# Fitting an antibody to the helices and loop of FliS

This site on the flagellar secretion chaperone FliS, from Gammaproteobacteria, poses a mixed chemical problem. Its helices place hydrophobic side chains beside charged ones, and a polar loop lies nearby. A binder must cover the oily surface without burying polar groups that have no partner.

Target sequence: MNGLQAYQRVNTQTSITDADPHKLIQLLYNGALERINMAKARMQAKDFEGKGKLISKAIEIISGLRGFLDFEKGGDLAERLESLYDYMERTLFEANAKNDVAKLDEVADLLRPIKDGWDGIREEATSLQQQAV

Starting antibody Fv: VH: QVQLVQSGAEVKKPGASVKVSCKGSGYTFTRRVIHWVRQAPGQRLEWIGEIRPKFGSPYYNQKFKGRVTLTVDISASTAYMELSSLRSEDTAVYYCARALKVTGDPNGFDVWGQGTLVTVSS VL: DVVMTQSPLSLPVTPGEPASISCRSSQSDDLLNLLTQLNWYLQKPGQSPQLLIYGVSNRFSGVPDRFSGSGSGTDFTLKISRVEAEDVGVYYCMQSRPLRATFGQGTKVEIK

Here is the predicted structure of the unmutated complex.
Amino acid sequence: MNGLQAYQRVNTQTSITDADPHKLIQLLYNGALERINMAKARMQAKDFEGKGKLISKAIEIISGLRGFLDFEKGGDLAERLESLYDYMERTLFEANAKNDVAKLDEVADLLRPIKDGWDGIREEATSLQQQAV
Amino acid sequence: QVQLVQSGAEVKKPGASVKVSCKGSGYTFTRRVIHWVRQAPGQRLEWIGEIRPKFGSPYYNQKFKGRVTLTVDISASTAYMELSSLRSEDTAVYYCARALKVTGDPNGFDVWGQGTLVTVSS
Amino acid sequence: DVVMTQSPLSLPVTPGEPASISCRSSQSDDLLNLLTQLNWYLQKPGQSPQLLIYGVSNRFSGVPDRFSGSGSGTDFTLKISRVEAEDVGVYYCMQSRPLRATFGQGTKVEIK
Repeated sequence: MNGLQAYQRVNTQTSITDADPHKLIQLLYNGALERINMAKARMQAKDFEGKGKLISKAIEIISGLRGFLDFEKGGDLAERLESLYDYMERTLFEANAKNDVAKLDEVADLLRPIKDGWDGIREEATSLQQQAV
Repeated sequence: QVQLVQSGAEVKKPGASVKVSCKGSGYTFTRRVIHWVRQAPGQRLEWIGEIRPKFGSPYYNQKFKGRVTLTVDISASTAYMELSSLRSEDTAVYYCARALKVTGDPNGFDVWGQGTLVTVSS
Repeated sequence: DVVMTQSPLSLPVTPGEPASISCRSSQSDDLLNLLTQLNWYLQKPGQSPQLLIYGVSNRFSGVPDRFSGSGSGTDFTLKISRVEAEDVGVYYCMQSRPLRATFGQGTKVEIK
């Protein structure tokens, strides 16, 4: 079972963008990591309002990733991802409340391997297209 | 039949609290996000918050943060909304509703409870 | 913060005639717009709201095909091709995204 099956029911027709489903998920992973990294910098600079806004956005993005999971086709992988996303959301919420940089790092460390795996699927597809050209 | 059945109407004094229950049946309770929405007389629908029953993870409209508490009892397939420090402006019909998709996809609410009238009067 | 604005707020109709309801969202330019969905509900007198349209244009199960949704960006429309007496009530648009939902003011549709 691969990561593509966990997100097979992504619907992008009703959104503001025409991005394909793989690209949409990729943008969400990148967006979450970017906001976590920026929130860490703001927290260390004691910009607590700016940090709070960034963490809140990261939580919404992770909730969006969770909302796109396809449990019927993704099976056990989708169930495991849901549990990880729930943990990440709770950990980010606590990091925000307590200004805990270590919890921000923990979520980023969990999310980055998932993002890298997703990016690898896209790179594999692009490489196959270049071979056919 | 998928149903959300809410507790009955309540009359409260200002400063009290109210706890509304929402029992789900006919589906896997832990698979769907439960939302809470209210409607004051003659006013629009207003989103209060959501809770994910599997994890007990609540999220609130900032307007209500600090006064509202969302909880679940999975063994009873029941969600609860508690609103404290009641004011006359909190007089409304309170609804629970279920998210359309199993994944909590940001789609509509497909099943609604019958509503619970909460009247706050002195 | 998202603001949803419906037009008109009151819509008297003659049975058999078409009706159109507009919904406009305040614009946001961040990544979260990729997660935004637009839904339509009907609240008949004395009843709970019921889902009509989800994801801009998808009719919910059991909704008659005289109802259709369209739109993109910040502007959305619900159309009723031929209004029937059972269609009276208040129509709400709702913009949803993760951890957040915002309703419009409502459009009261009634038979004149």

All structures and binding effects here are computed, not measured. Numbering is sequential along each chain. Each round mutates the baseline, the best design so far, and its mutations are kept only if the variant ranks higher.

## The helical face and its edges

Round 1 makes heavy-chain R52W + light-chain L35Y. The arginine forms a salt bridge with target E89, hydrogen-bonds to S63 and lies against the like-charged R66. The leucine contacts target L28, I61, G64 and F68. The variant ranks far lower and cannot be placed reliably. Lost polar bonds and crowding by larger rings are both plausible causes.

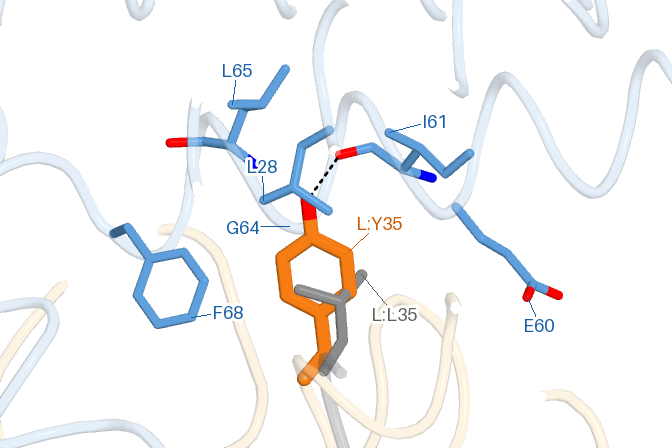
Light-chain L35Y among target L28, I61, G64 and F68, with the old side chain gray, the new one orange and target residues blue. These views use one predicted model apiece and draw its polar contacts as dashes; a bond that most other predictions lack is treated as absent in the text.

Round 2 tries heavy-chain F55T + S57Y. The phenylalanine rests against target R66, E82, S83 and D86, and the serine hydrogen-bonds to D86. The predicted effect is negative. Threonine only grazes R66 and D86, and tyrosine finds no lasting partner. New light-chain contacts with target Q13 and L28 apparently do not compensate.

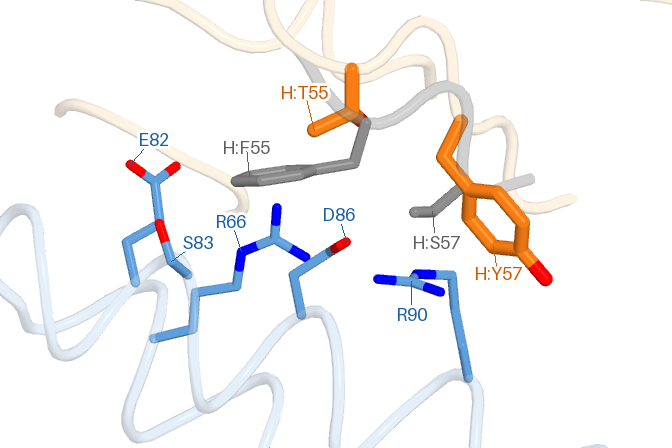
Heavy-chain F55T + S57Y beside target R66, E82, S83 and D86.

Round 3 combines heavy-chain D105V with light-chain N33M + P98H. The aspartate brushes target G67 and F68, the asparagine has no stable contact, and the proline sits against target E60, S63 and G64. This design ranks far lower, and its binding geometry is uncertain. Histidine may fit poorly so near the helix, but its effect is not isolated.

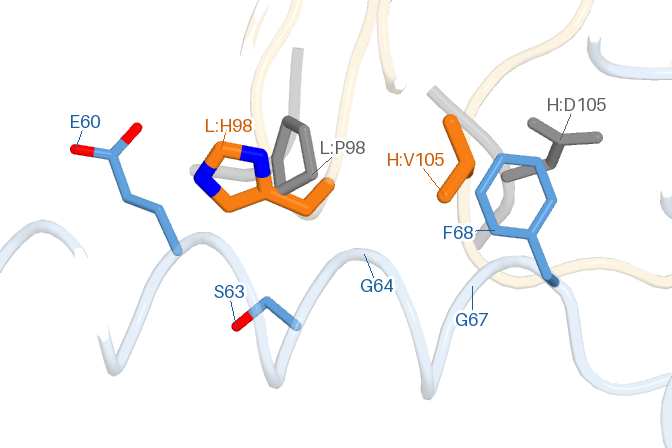
Light-chain P98H and heavy-chain D105V near target E60, S63, G64, G67 and F68.

Round 4 introduces heavy-chain K54Y + light-chain Q37S. The lysine forms salt bridges with target E79 and E82, while the glutamine skims target T14. The result ranks lower. Tyrosine meets target F71, serine lightly touches N11 to Q13, and the antibody shifts, losing the bond from heavy-chain R52 to target S63. An aromatic contact probably cannot replace a positive charge beside two acids.

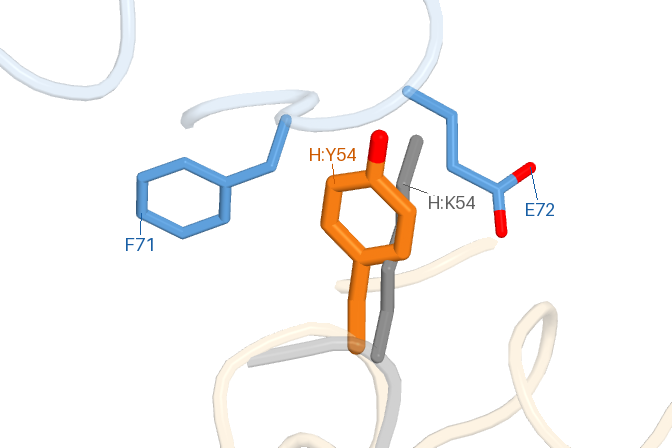
Heavy-chain K54Y near target F71 and E72, with the old binder overlaid on the new pose.

Round 5 joins heavy-chain S57G + D105Y to light-chain L31I. The serine bonds to target D86, the aspartate brushes G67 and F68, and the leucine covers L28, G31, R35 and I61. The predicted effect is negative. Tyrosine presses on G67 and F68, but the D86 bond disappears and isoleucine reaches only R35 and I61. Heavy-chain K54 also loses target E82. These losses seem to outweigh the gains.

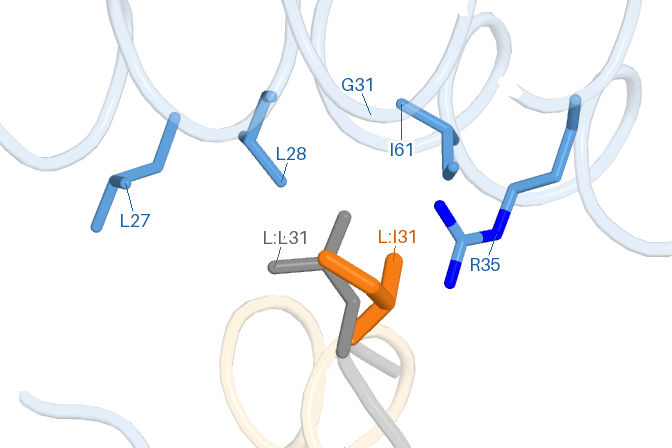
Light-chain L31I among target L27, L28, G31, R35 and I61.

## The polar loop and the charged rim

Round 6 makes heavy-chain V102I + light-chain L34E. The valine touches target F71, and the leucine touches target L24. The variant ranks higher and becomes the baseline. Isoleucine has no persistent contact, but glutamate hydrogen-bonds to target T14 and lies against I16 and L24. The backbone of heavy-chain G104 also gains a bond to target Q8. Glutamate may suit this boundary because its carbon stem covers hydrophobic surface while its tip accepts hydrogen bonds, although neither mutation is tested alone.

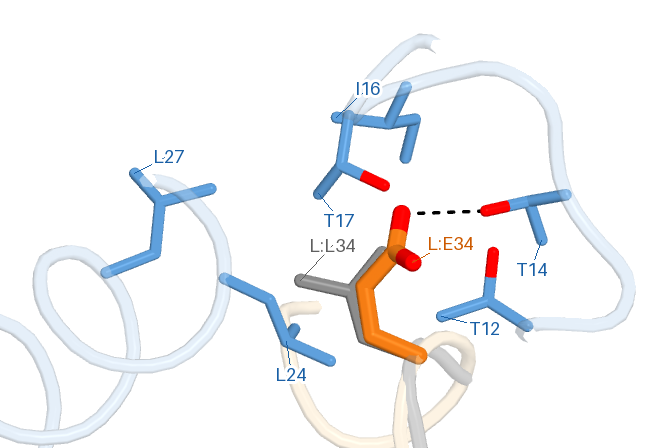
Light-chain L34E beside target T12, T14, I16 and L24.

Round 7 tests heavy-chain D105R + light-chain R97K. The aspartate now grazes target N11 and F68, and light-chain R97 pairs with target E60. The predicted effect is negative. The new arginine bonds to the N11 backbone and contacts F68. Lysine keeps the salt bridge, though light-chain L99 loses its contact with E60. The contacts do not clearly explain the drop.

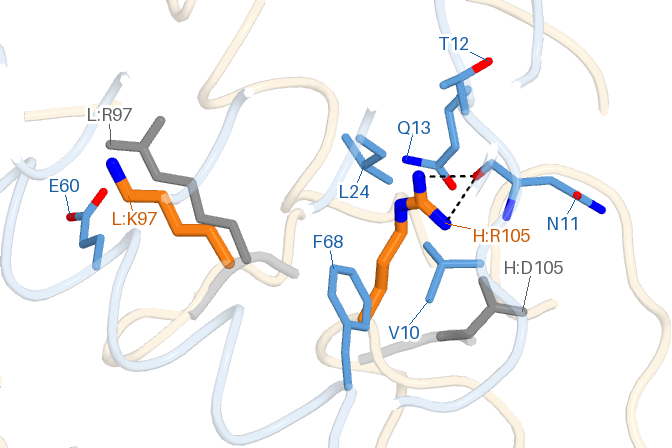
Heavy-chain D105R and light-chain R97K with target N11, Q13, E60 and F68.

Round 8 makes heavy-chain R31K + light-chain D30Y. The arginine touches target F71 and pairs with E79, while the aspartate pairs with target K57. The design ranks lower. Neither replacement holds on to the target. The lost salt bridges are the likely cost, even though light-chain D29 takes over at K57.

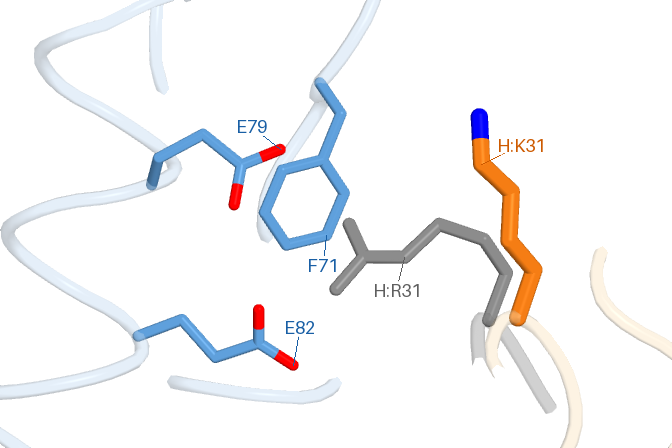
Heavy-chain R31K near target F71, E79 and E82.

Round 9 combines heavy-chain S57T with light-chain E34K + T36V. The serine bonds to target D86, the glutamate bonds to T14, and light-chain T36 skims Q13. Here the predicted effect is negative. The D86 bond survives, but lysine contacts only target L24 and L27, valine has no regular partner, and the bond to target Q8 goes. This suggests that polar links to the loop matter.

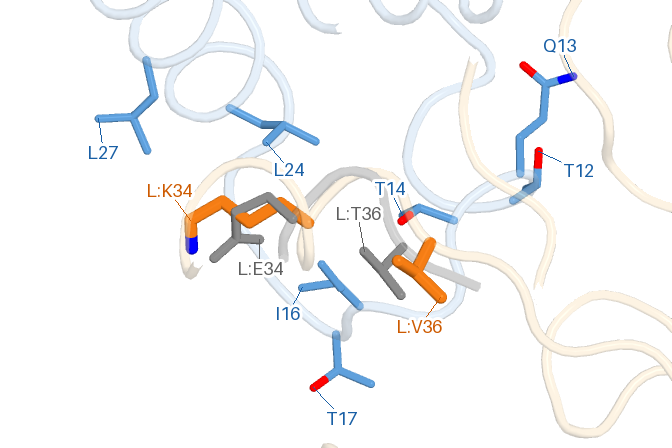
Light-chain E34K + T36V beside target Q13, T14, L24 and L27.

## Side chains against the helices

Round 10 makes light-chain L32K + L35Y + R100N. The first leucine contacts target K57 and E60, the second contacts L28, G64 and F68, and the arginine has no stable partner. The variant ranks far lower. It docks differently, with tyrosine against target I59 and bonded to the E60 backbone, and the other two replacements unengaged. Together with round 1, this suggests that tyrosine fits the leucine's niche poorly, though both rounds include other mutations.

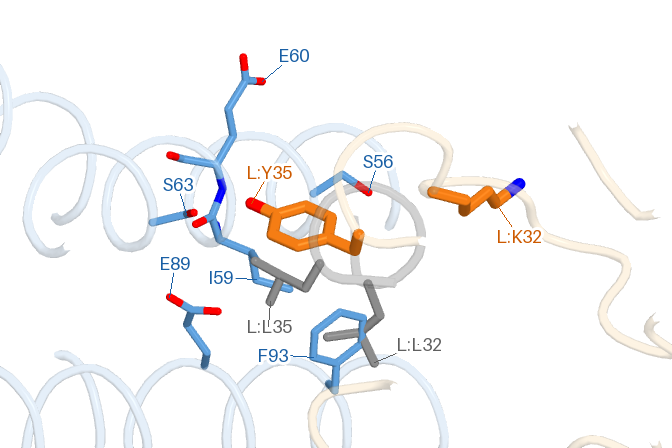
Light-chain L35Y + L32K near target I59, E60 and S63, with the old binder overlaid on the new pose.

Round 11 joins heavy-chain F55T + G104L to light-chain P98L. The phenylalanine covers target E82, S83 and D86, the glycine backbone bonds to Q8, and the proline meets E60, S63 and G64. The predicted effect is strongly negative, and no dependable complex emerges. Removing a ring while enlarging two compact residues may spoil the fit in several places.

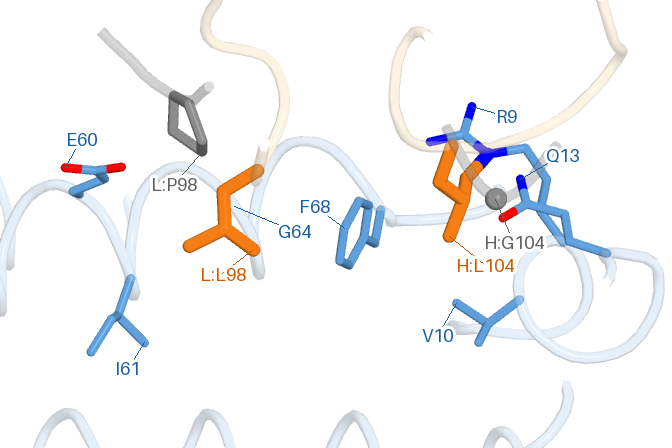
Heavy-chain G104L and light-chain P98L with target V10, E60, G64 and F68.

## CDR-H3, CDR-L1 and the target loop

Round 12 tries heavy-chain G104N + D105S. The glycine bonds to target Q8, and the aspartate grazes N11 and F68. The pair ranks lower. Asparagine makes a backbone bond to target G67 instead, and serine just reaches G67. Giving up the Q8 link may be the cost.

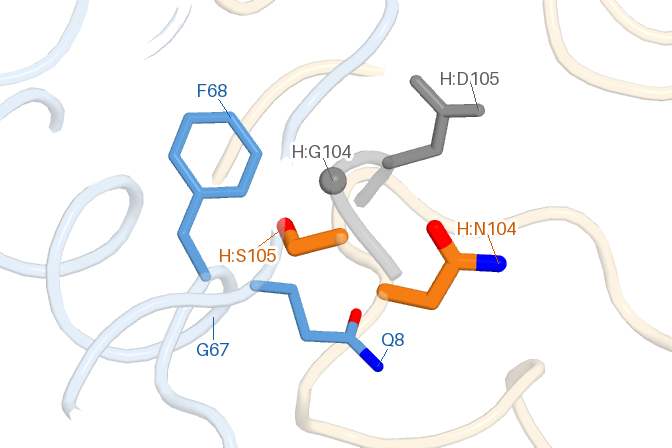
Heavy-chain G104N + D105S near target Q8, G67 and F68, with the old binder overlaid on the new pose.

Round 13 combines heavy-chain D105R + N107S with light-chain F60A. The aspartate grazes target N11 and F68, and the other two have no lasting contact. The predicted effect is positive, so all three enter the baseline. Arginine bonds to target Q13 and the N11 backbone and lies against F68, while serine and alanine remain unengaged. Light-chain N33 gains a backbone bond to Q13, and light-chain D29 pairs with target K57. Arginine plausibly spans loop and helix, but it also appears in the lower-ranked round 7, so its companion mutations matter.

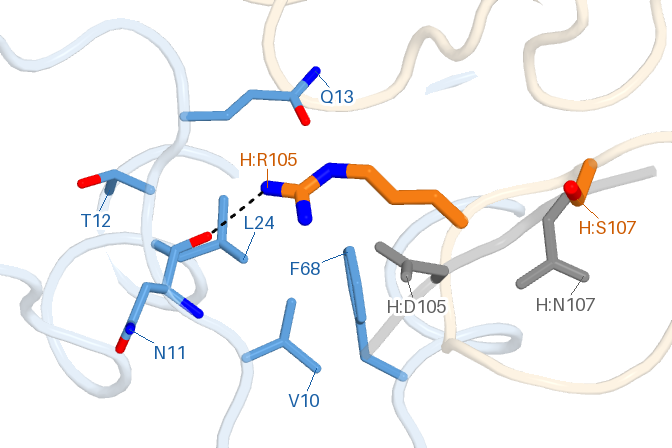
Heavy-chain D105R + N107S with target N11, Q13 and F68.

Round 14 makes heavy-chain K101R + G104P. The lysine has no regular partner, and the glycine bonds to target Q8. This variant ranks far lower. The new arginine stays unengaged, and proline meets target V10 and F68. Heavy-chain R105 loses its bond to target N11, and light-chain N33 its bond to Q13. Proline, rigid and lacking a backbone NH, probably disturbs this network.

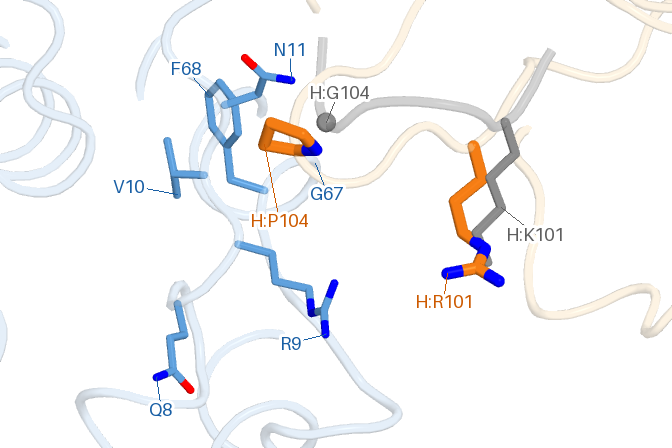
Heavy-chain G104P + K101R near target Q8, V10, N11 and F68.

Round 15 tests heavy-chain T103R + G104P. The threonine skims target Q8, to which the glycine bonds. The predicted effect is strongly negative. Arginine pairs with target D70 and bonds to the F68 backbone, yet the same N11 and Q13 bonds vanish. The repeated loss points toward the shared proline.

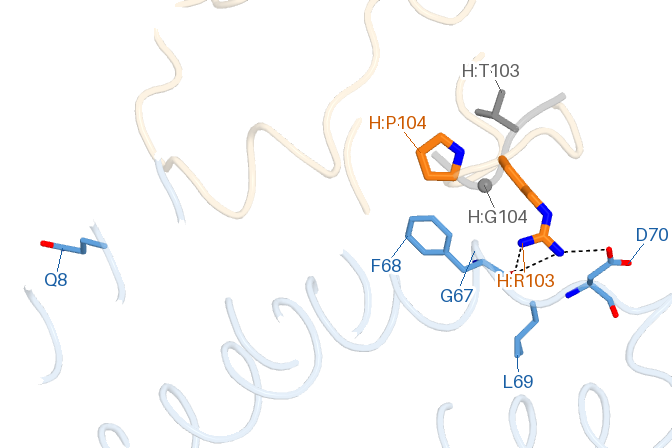
Heavy-chain G104P + T103R beside target Q8, F68 and D70.

Round 16 introduces light-chain N33H + L35P. The asparagine backbone bonds to target Q13, and the leucine contacts L28, G64 and F68. The design ranks far lower, with no trustworthy placement. Proline may both bend CDR-L1 and remove hydrophobic cover, though histidine could contribute.

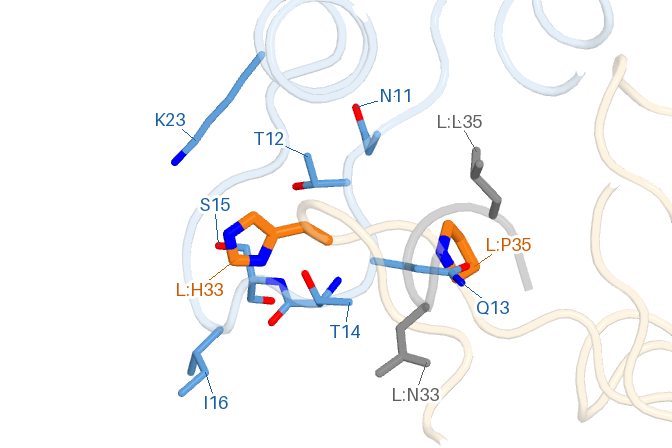
Light-chain L35P + N33H near target N11, Q13, T14 and I16, with the variant overlaid on the earlier pose.

Round 17 makes heavy-chain P58A + T103R. The proline has no stable contact, and the threonine skims target Q8. The result ranks lower. The new arginine only brushes Q8 and G67, while heavy-chain R105 and light-chain N33 lose their bonds to target Q13. A looser hold on the loop is the likely reason.

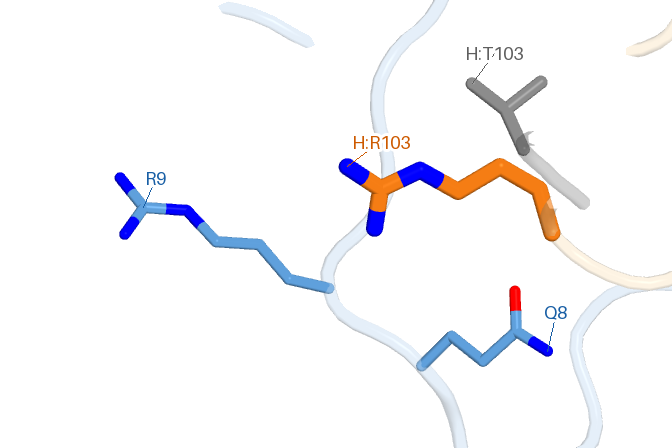
Heavy-chain T103R near target Q8 and R9.

## The whole interface

The best design comes from round 13. It carries heavy-chain V102I + D105R + N107S and light-chain L34E + F60A, and it ranks higher than the start. Confidence in its predicted interface is moderate.

Final sequence: VH: QVQLVQSGAEVKKPGASVKVSCKGSGYTFTRRVIHWVRQAPGQRLEWIGEIRPKFGSPYYNQKFKGRVTLTVDISASTAYMELSSLRSEDTAVYYCARALKITGRPSGFDVWGQGTLVTVSS VL: DVVMTQSPLSLPVTPGEPASISCRSSQSDDLLNELTQLNWYLQKPGQSPQLLIYGVSNRASGVPDRFSGSGSGTDFTLKISRVEAEDVGVYYCMQSRPLRATFGQGTKVEIK

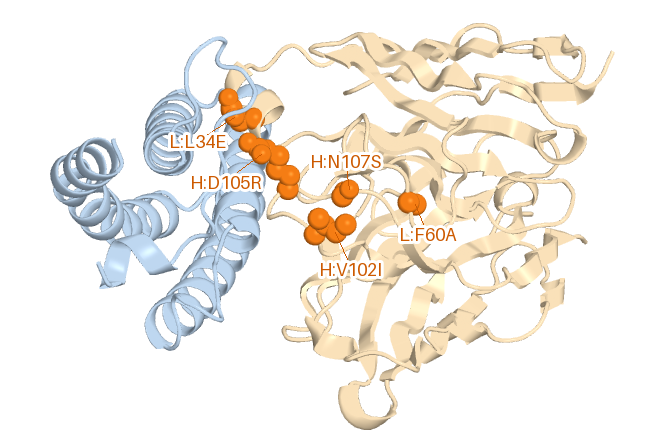
The final complex, with the target pale blue, the binder pale orange and side chains that differ from the start as orange spheres.

On the helices, the predictions favor leucines at light-chain 31 and 35 over the hydrophobic patch around target L28. They also favor keeping light-chain R97, P98 and L99, a positive charge and two nonpolar side chains, around target E60. For the target's acidic stretch from E79 to E89, they favor positive heavy-chain R52 and K54, aromatic F55 and the hydroxyls of S57 and Y59.

At the target loop, the predictions favor a hydrogen-bond acceptor at light-chain 34, glycine at heavy-chain 104 and, in the right company, arginine at heavy-chain 105. They disfavor tyrosine or proline at light-chain 35, larger residues at light-chain 98, proline at heavy-chain 104 and the loss of rim salt bridges. Because every round changes several residues, these preferences are inferred from combinations.